# Varying a nanobody against a Haloarcula vallismortis protein

The target is the anaphase-promoting complex subunit 2 C-terminal domain-containing protein of Haloarcula vallismortis.

Target sequence, possibly a single domain: MIDGEQDLQELVVSIVESEDAVAVTAGLISQRMENRHGVEKDRRELREFLDGLVEEDVLEYNHGEYGEYTIPE

Starting nanobody, numbered sequentially along the chain: QVQLVESGGGLVRPGGSLRLSCAASGSIKRIIYMGWYRQAPGKQRELVARITSSGRTKYADSVKGRFTISRDNAKNAVYLQMNSLKPEDTAVYYCNALIITPEARTYWGQGTQVTVSS

Modelled complex:
């Protein structure tokens, strides 16, 4: 259990869950973190964190014209 | 509001087996993962096993081949079958889950003691 990682995981998954009608890119996640929750994260660090969540099967990454994140079924 | 309730701990001799259970109750929209951590006196809490909603599992190296995690989605429950137990497995075992209720939150159980001793 890692304190900062747990809080960030909760926030990111909450954002992805709440955006079920739109493509959820890393950019959108970053924008929601900043605009709705006041959380700023370096884009490279955020991307690395998101990649980790995909590796752990917490999120799914979908290729296409734009990469997007979803909650696995 | 969500609660995680563990059961199945106890005292067992080396080489024995125990099965831990954990059930999530409350207003649950979706469970992202459930799993088990353990903490021995004087040590940091460590991941033992985790299973995601898609069924993917992860194990600590120290338990691979001896412990098996499984789930029952209908009951919102996770189980840890612990075989070939060693004194080093002695710890308090905590159920852990990431659950959406509408926001994602991390939940922990109260813990159940597992003691492996002659």
């Amino acid at each position: 259990m890692i304190d900062g990682e747990q809080d960030l995981q909760e926030l990111v998954v909450s954002i992805v869950e709440s955006e079920d009608a739109v493509a959820v890119t890393a950019g959108l996640i970053s924008q929601r973190m900043e605009n709705r929750h006041g959380v700023e994260k370096d884009r490279r660090e955020l991307r690395e964190f998101l990649d980790g969540l995909v590796e752990e099967d917490v999120l799914e990454y979908n290729h296409g014209e734009y990469g997007e994140y979803t909650i696995p079924e | 509001q969500v609660q995680l309730v563990e059961s199945g701990g106890g005292l067992v001799r080396p080489g024995g087996s125990l099965r831990l259970s954990c059930a999530a109750s409350g207003s649950i929209k979706r469970i992202i993962y459930m799993g088990w951590y353990r903490q021995a006196p004087g040590k940091q809490r460590e991941l033992v096993a985790r299973i995601t909603s898609s069924g993917r599992t992860k194990y600590a190296d120290s338990v691979k081949g001896r412990f098996t995690i499984s789930r029952d989605n209908a009951k919102n429950a996770v189980y840890l079958q612990m075989n070939s137990l060693k004194p080093e497995d002695t710890a308090v075992y905590y159920c852990n889950a990431l659950i959406i209720t509408p926001e994602a939150r991390t939940y922990w159980g109260q813990g159940t003691q597992v003691t492996v001793s002659s």

All structures and shifts in binding described here are computed predictions, and none has been checked by experiment.

## The CDR loops and the target's helices

The starting design is the first reference, and the first variant makes three changes to it: Y33→K, R50→A and L98→Y. In the binder, Y33 (CDR1) hydrogen-bonds to target Q9 and rests against Q9 and V58, R50 (CDR2) forms a salt bridge with target E56, and L98 (CDR3) also leans on Q9. The variant is predicted to impair binding severely. No reliable pose emerges, so new contacts cannot be read. Disturbed packing around target Q9 is a plausible cause, though no single change can be blamed.

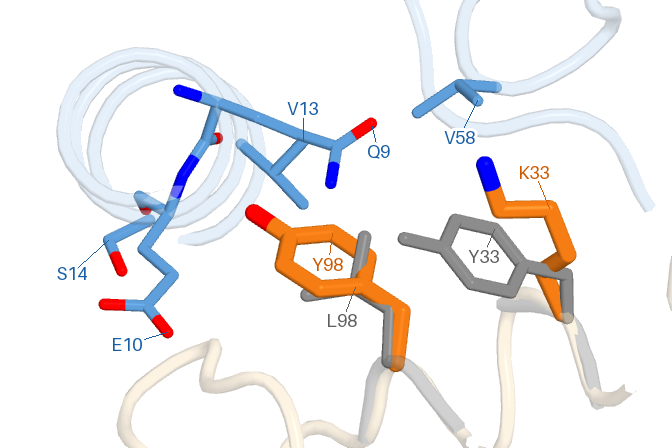
L98→Y and Y33→K laid onto the reference pose near target Q9, E10, V13, S14 and V58, with old side chains gray, new ones orange and target residues blue. Here and below, any dashes link polar atoms that lie close in one sampled model; the description keeps to bonds found in a majority of the models.

Next come S53→R, A104→P and R105→K. Binder S53 grazes target E73, and R105 grazes E10 and S14. Binder A104 sits against target E10 and V13, with a backbone hydrogen bond to S14. This combination underperforms in silico. Binder R53 gains a hydrogen bond to the target's E73 backbone and K105 stays peripheral, while P104 keeps the packing but loses the bond to S14. Proline has no backbone NH to donate, which may explain the result.

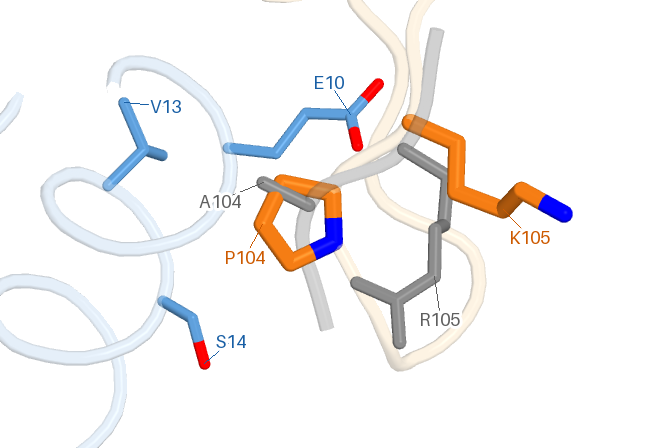
A104→P and R105→K beside target E10, V13 and S14.

S54→Y replaces a small CDR2 residue that hydrogen-bonds to target D57. The change is predicted to impair binding. The tyrosine lies against target P72 and E73 and bonds to their backbone, and binder R56 gains a salt bridge with D57. However, binder positions 52 and 54 both lose their hydrogen bonds to D57, apparently a poor trade.

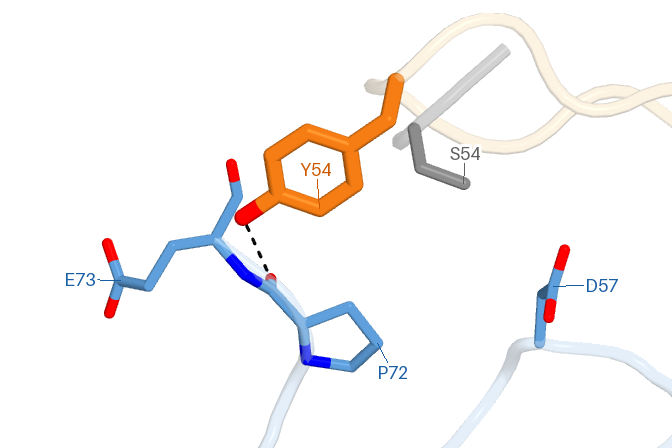
S54→Y with target D57, P72 and E73.

Another variant combines R30→S, L98→P and R105→N. Binder R30 rests on target I71, L98 rests on Q9, and R105 lies at the fringe near E10 and S14. In silico, the variant underperforms badly and yields no trustworthy pose. Proline could distort the base of CDR3, but the other changes also remove positive charge facing an acidic target.

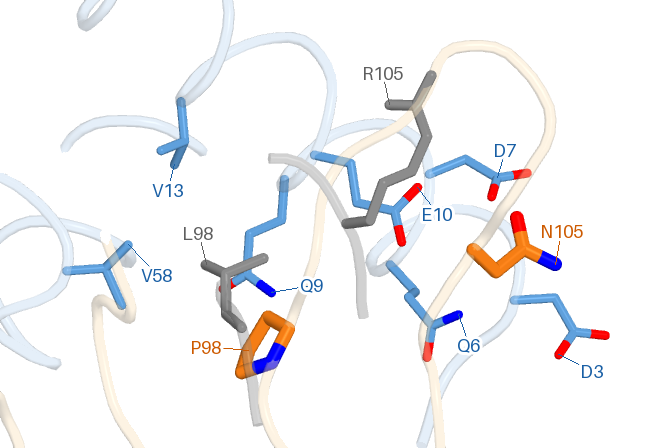
L98→P and R105→N laid onto the reference pose, with target D3, Q6, D7, Q9, E10, V13 and V58.

## CDR2 around target E56 and D57

Binder T52 touches target D57 and hydrogen-bonds to it. With T52→Y, predicted binding stays about the same. The tyrosine bonds to target E56 instead and lies across E56 and D57, while binder Y33 loses its packing on Q9. The gains and losses seem to cancel.

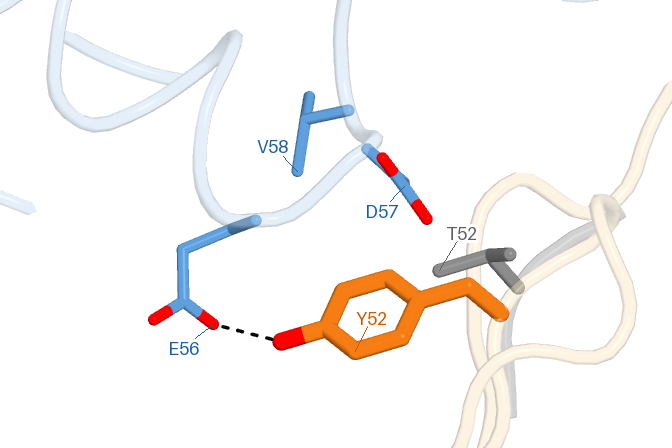
T52→Y beside target E56, D57 and V58.

T52→H, R56→I and K58→Y together alter the residue bonded to target D57, an arginine resting on D57, and a lysine that lies against target E56 in a salt bridge. The set is predicted to impair binding. Binder H52 bonds to the backbone of target E56 and D57, Y58 bonds to that of E55 and E56, and I56 still touches D57. The lysine's salt bridge is gone, and binder Y33 again slips off its packing with Q9. Losing two positive charges beside these acidic residues probably outweighs the new bonds.

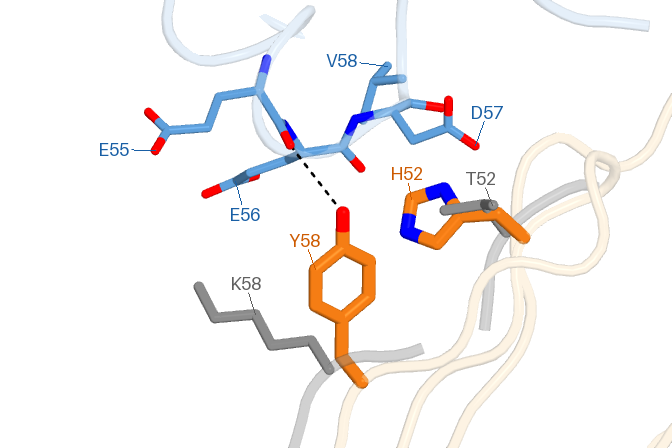
T52→H and K58→Y near target E55, E56, D57 and V58.

R50→Y replaces the binder arginine that also pairs with target E56. The variant performs on a par with the reference in silico. The tyrosine only skims E56, and binder Y33 no longer packs against Q9. This salt bridge appears dispensable, perhaps because binder K58 can still pair with E56.

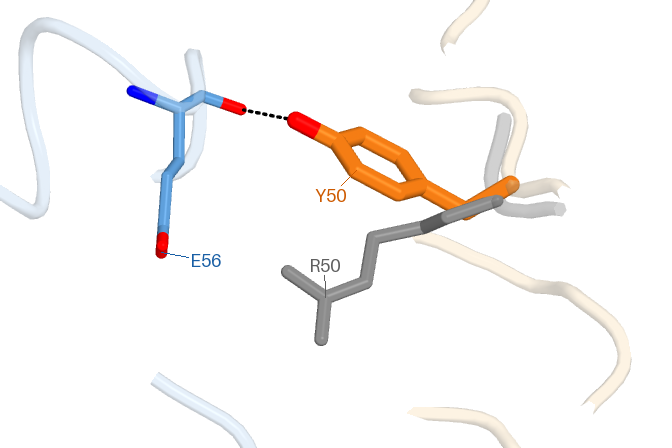
R50→Y next to target E56.

## CDR1 and the target's C-terminal tail

R30→K exchanges one positive side chain for another where CDR1 rests on target I71. It is predicted to improve binding, and the variant becomes the reference. The lysine keeps the I71 contact and adds a hydrogen bond to the backbone of target P72. Its compact charged tip may suit the tail's carbonyls better than arginine's broad one.

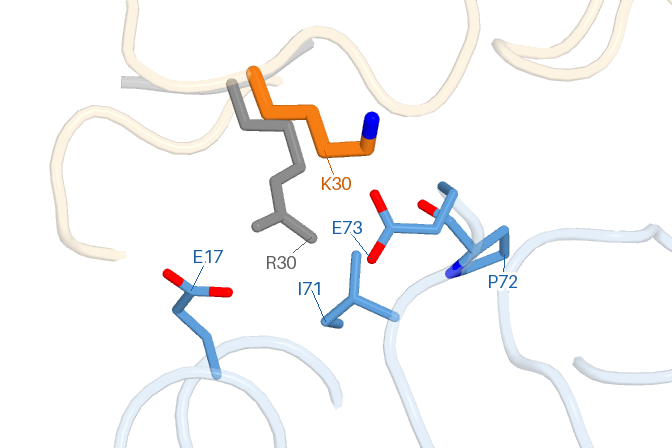
R30→K among target E17, I71, P72 and E73.

One position earlier, K29→E reverses the charge of a binder residue that forms a salt bridge with target E17. The variant underperforms in silico. The glutamate finds no lasting partner, the pose shifts, and binder T106 loses its packing on target Q6. Repulsion from E17 is the likely cause.

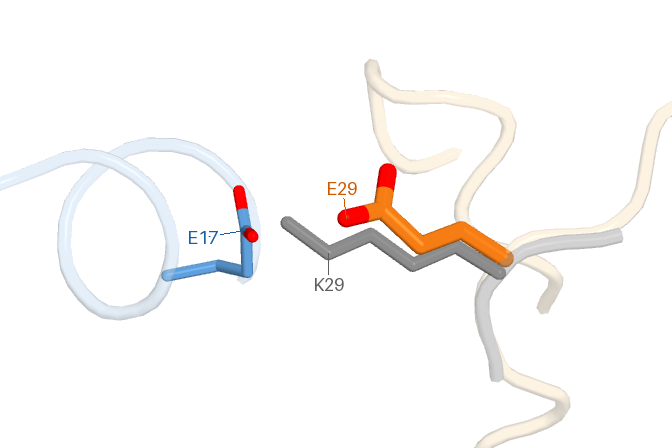
K29→E opposite target E17.

## The rim of the interface and the target's acidic patch

The next changes are R56→K, E103→I and R105→K. In the current reference, binder R56 touches target D57 and hydrogen-bonds to the E55 backbone, while E103 and R105 only brush target S14 and E10, respectively. The variant outperforms the reference in silico and replaces it, carrying all three changes forward. The contacts are essentially unchanged and do not explain the gain. Removing a negative charge near an acidic target may help, but E103→I is never tested alone.

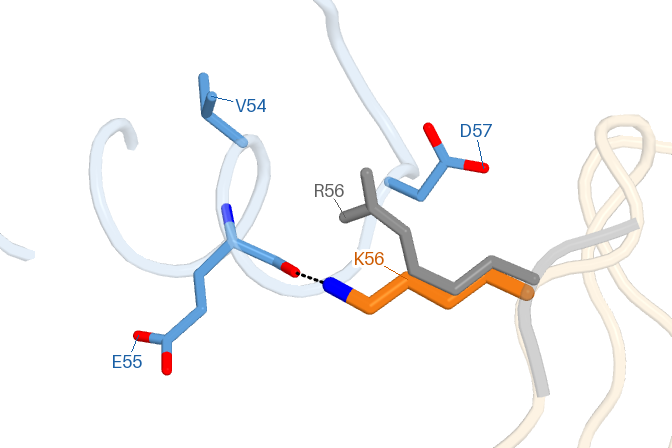
R56→K beside target V54, E55 and D57.

I32→T, S54→R and P102→L span all three loops. Binder I32 packs against target V58, S54 bonds to D57, and P102 lightly touches E17. Predicted binding hardly moves, so the reference stands. Binder R54 forms salt bridges with target D57 and E60 and lies against P72 and E73. Meanwhile, binder T32 gives up V58 and only grazes V13, and L102 has no stable contact. A gain in one loop may be masking a loss in another.

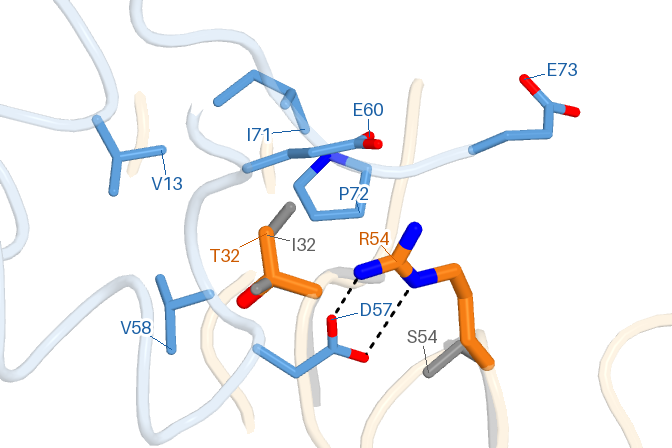
S54→R and I32→T with target V13, D57, V58, E60, I71, P72 and E73.

Within CDR3, a variant joins L98→Y, I103→R and T106→V. Binder L98 leans on target Q9 and I103 skims S14, while T106 touches Q6 and hydrogen-bonds to E10 through both backbone and side chain. The predicted result is a large impairment of binding. No dependable pose is found. Valine lacks threonine's hydroxyl, and tyrosine may crowd Q9. Every variant that alters binder L98 loses its pose, although each carries other changes too.

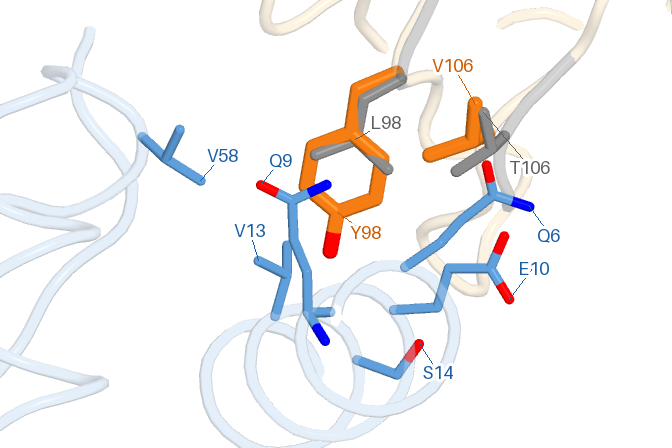
L98→Y and T106→V laid onto the reference pose, with target Q6, Q9, E10, V13, S14 and V58.

S54→R now appears alone, again replacing the serine bonded to target D57. This change is predicted to improve binding and is kept in the new reference. The arginine again pairs with target D57 and E60 and rests on P72 and E73. Tyrosine also reached the tail, so arginine's advantage probably comes from its charge and its hold on D57. The result also suggests that I32→T, P102→L or both offset this benefit earlier.

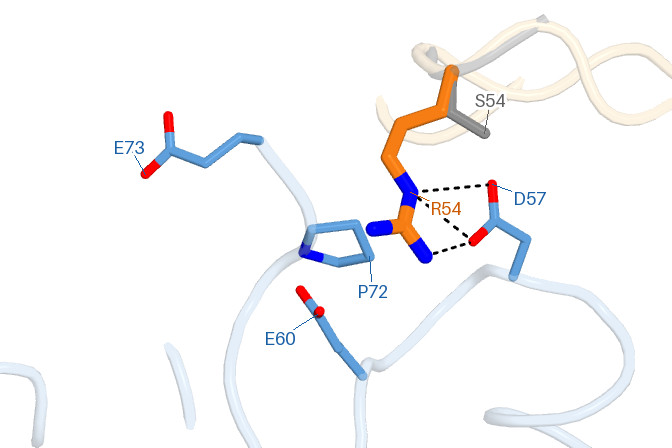
S54→R among target D57, E60, P72 and E73.

R54→N puts a shorter, neutral side chain in place of the arginine spanning target D57, E60 and the tail. The variant underperforms by a wide margin in silico. Asparagine makes only glancing contact with those residues, and binder T52 loses its hydrogen bond to D57. As with tyrosine, weakening the hold on D57 seems costly.

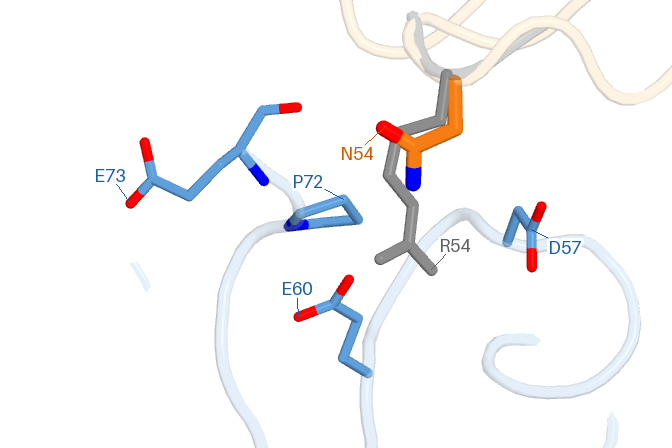
R54→N with target D57, E60, P72 and E73.

R50→Q removes the charge from a binder residue paired with target E56. It leaves predicted binding roughly level. The glutamine makes no persistent contact, although binder R54 gains packing on target D57 and T106 gains a hydrogen bond to Q6. Like tyrosine here, it suggests that this salt bridge adds little.

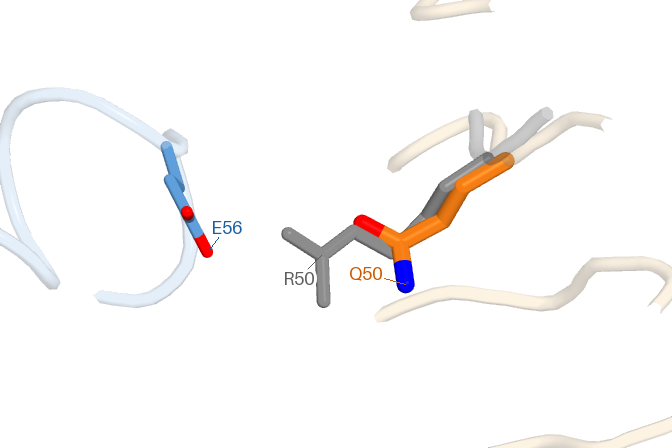
R50→Q near target E56.

## CDR3 along target Q6 to E17

K105→R restores the original residue at a binder position that just brushes target E10. The variant matches the reference in silico, and the lysine stays. Arginine makes the same faint contact, so R105→K probably contributed little to the earlier combined gain.

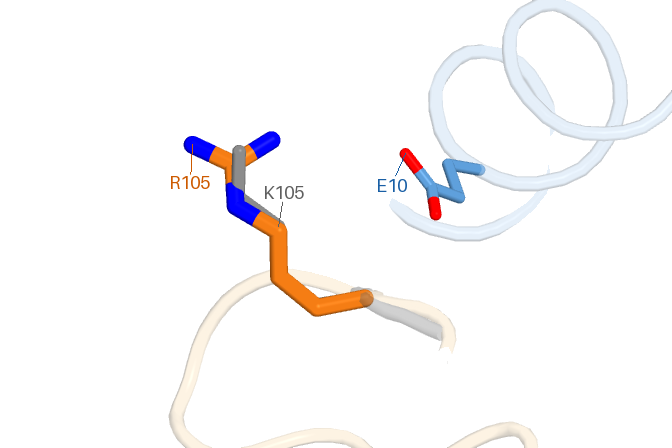
K105→R beside target E10.

Another variant brings together K56→H, I100→N and T106→L. Binder K56 bonds to the target's E55 backbone and touches D57, I100 packs against target V13, E17 and I71, and T106 touches Q6 and bonds to E10. These changes are predicted to impair binding greatly. Binder H56 loses the bond to E55, and N100 retains only E17. Binder L106 packs on Q6 and E10 and keeps the backbone bond but loses the side-chain one, while A104 loses its packing on E10. Stripping away both nonpolar contact and hydrogen bonds likely explains the drop, though the share of each change is unknown.

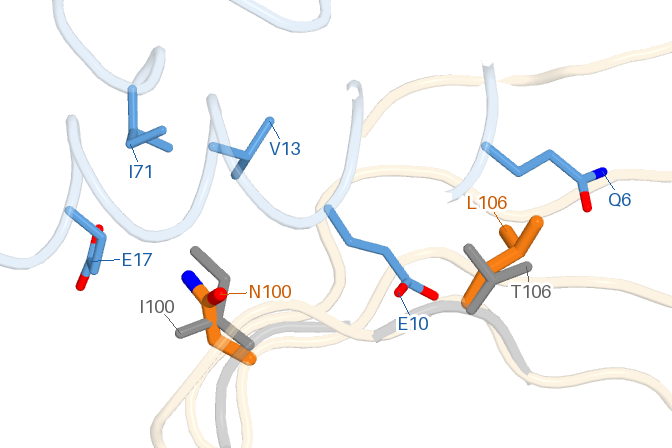
T106→L and I100→N along target Q6, E10, V13, E17 and I71.

## What the target wants from a binder

The best design carries R30→K, S54→R, R56→K, E103→I and R105→K. It far outperforms the starting nanobody in silico, and its interface is modelled with confidence.

Final sequence: QVQLVESGGGLVRPGGSLRLSCAASGSIKKIIYMGWYRQAPGKQRELVARITSRGKTKYADSVKGRFTISRDNAKNAVYLQMNSLKPEDTAVYYCNALIITPIAKTYWGQGTQVTVSS

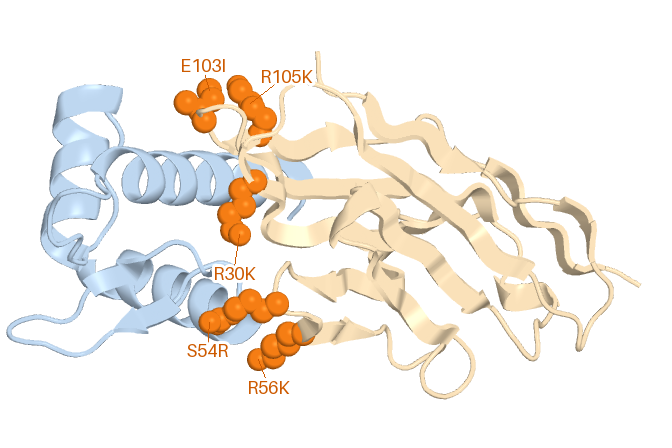
The final complex, with the target pale blue, the binder pale orange and side chains that differ from the start as orange spheres.

The predictions favor well-placed positive charge against this acidic target. The clearest cases are binder R54 reaching target D57 and E60, binder K30 bonding to the tail's backbone, and binder K29 facing target E17. Lysines at binder positions 56 and 58 also suit the stretch from target E55 to D57, though that evidence comes from combined changes.

The favored design also keeps a snug, largely nonpolar center: binder I32 and Y33 on target V58, Y33 and L98 on target Q9, and I100 on target V13 and I71. Small residues line the target's helix, with binder A104 bonding through its backbone to S14 and the T106 hydroxyl bonding to E10. Framework residue W108 adds packing against target I2. There is more freedom at binder position 50, which accepts tyrosine or glutamine, at 52, which accepts tyrosine, and at 105, where lysine and arginine are interchangeable.

The predictions argue against a negative charge at binder position 29 and against tyrosine or asparagine at 54. Less directly, they discourage replacing binder L98 or T106, placing a polar residue at 100, or putting proline at 104.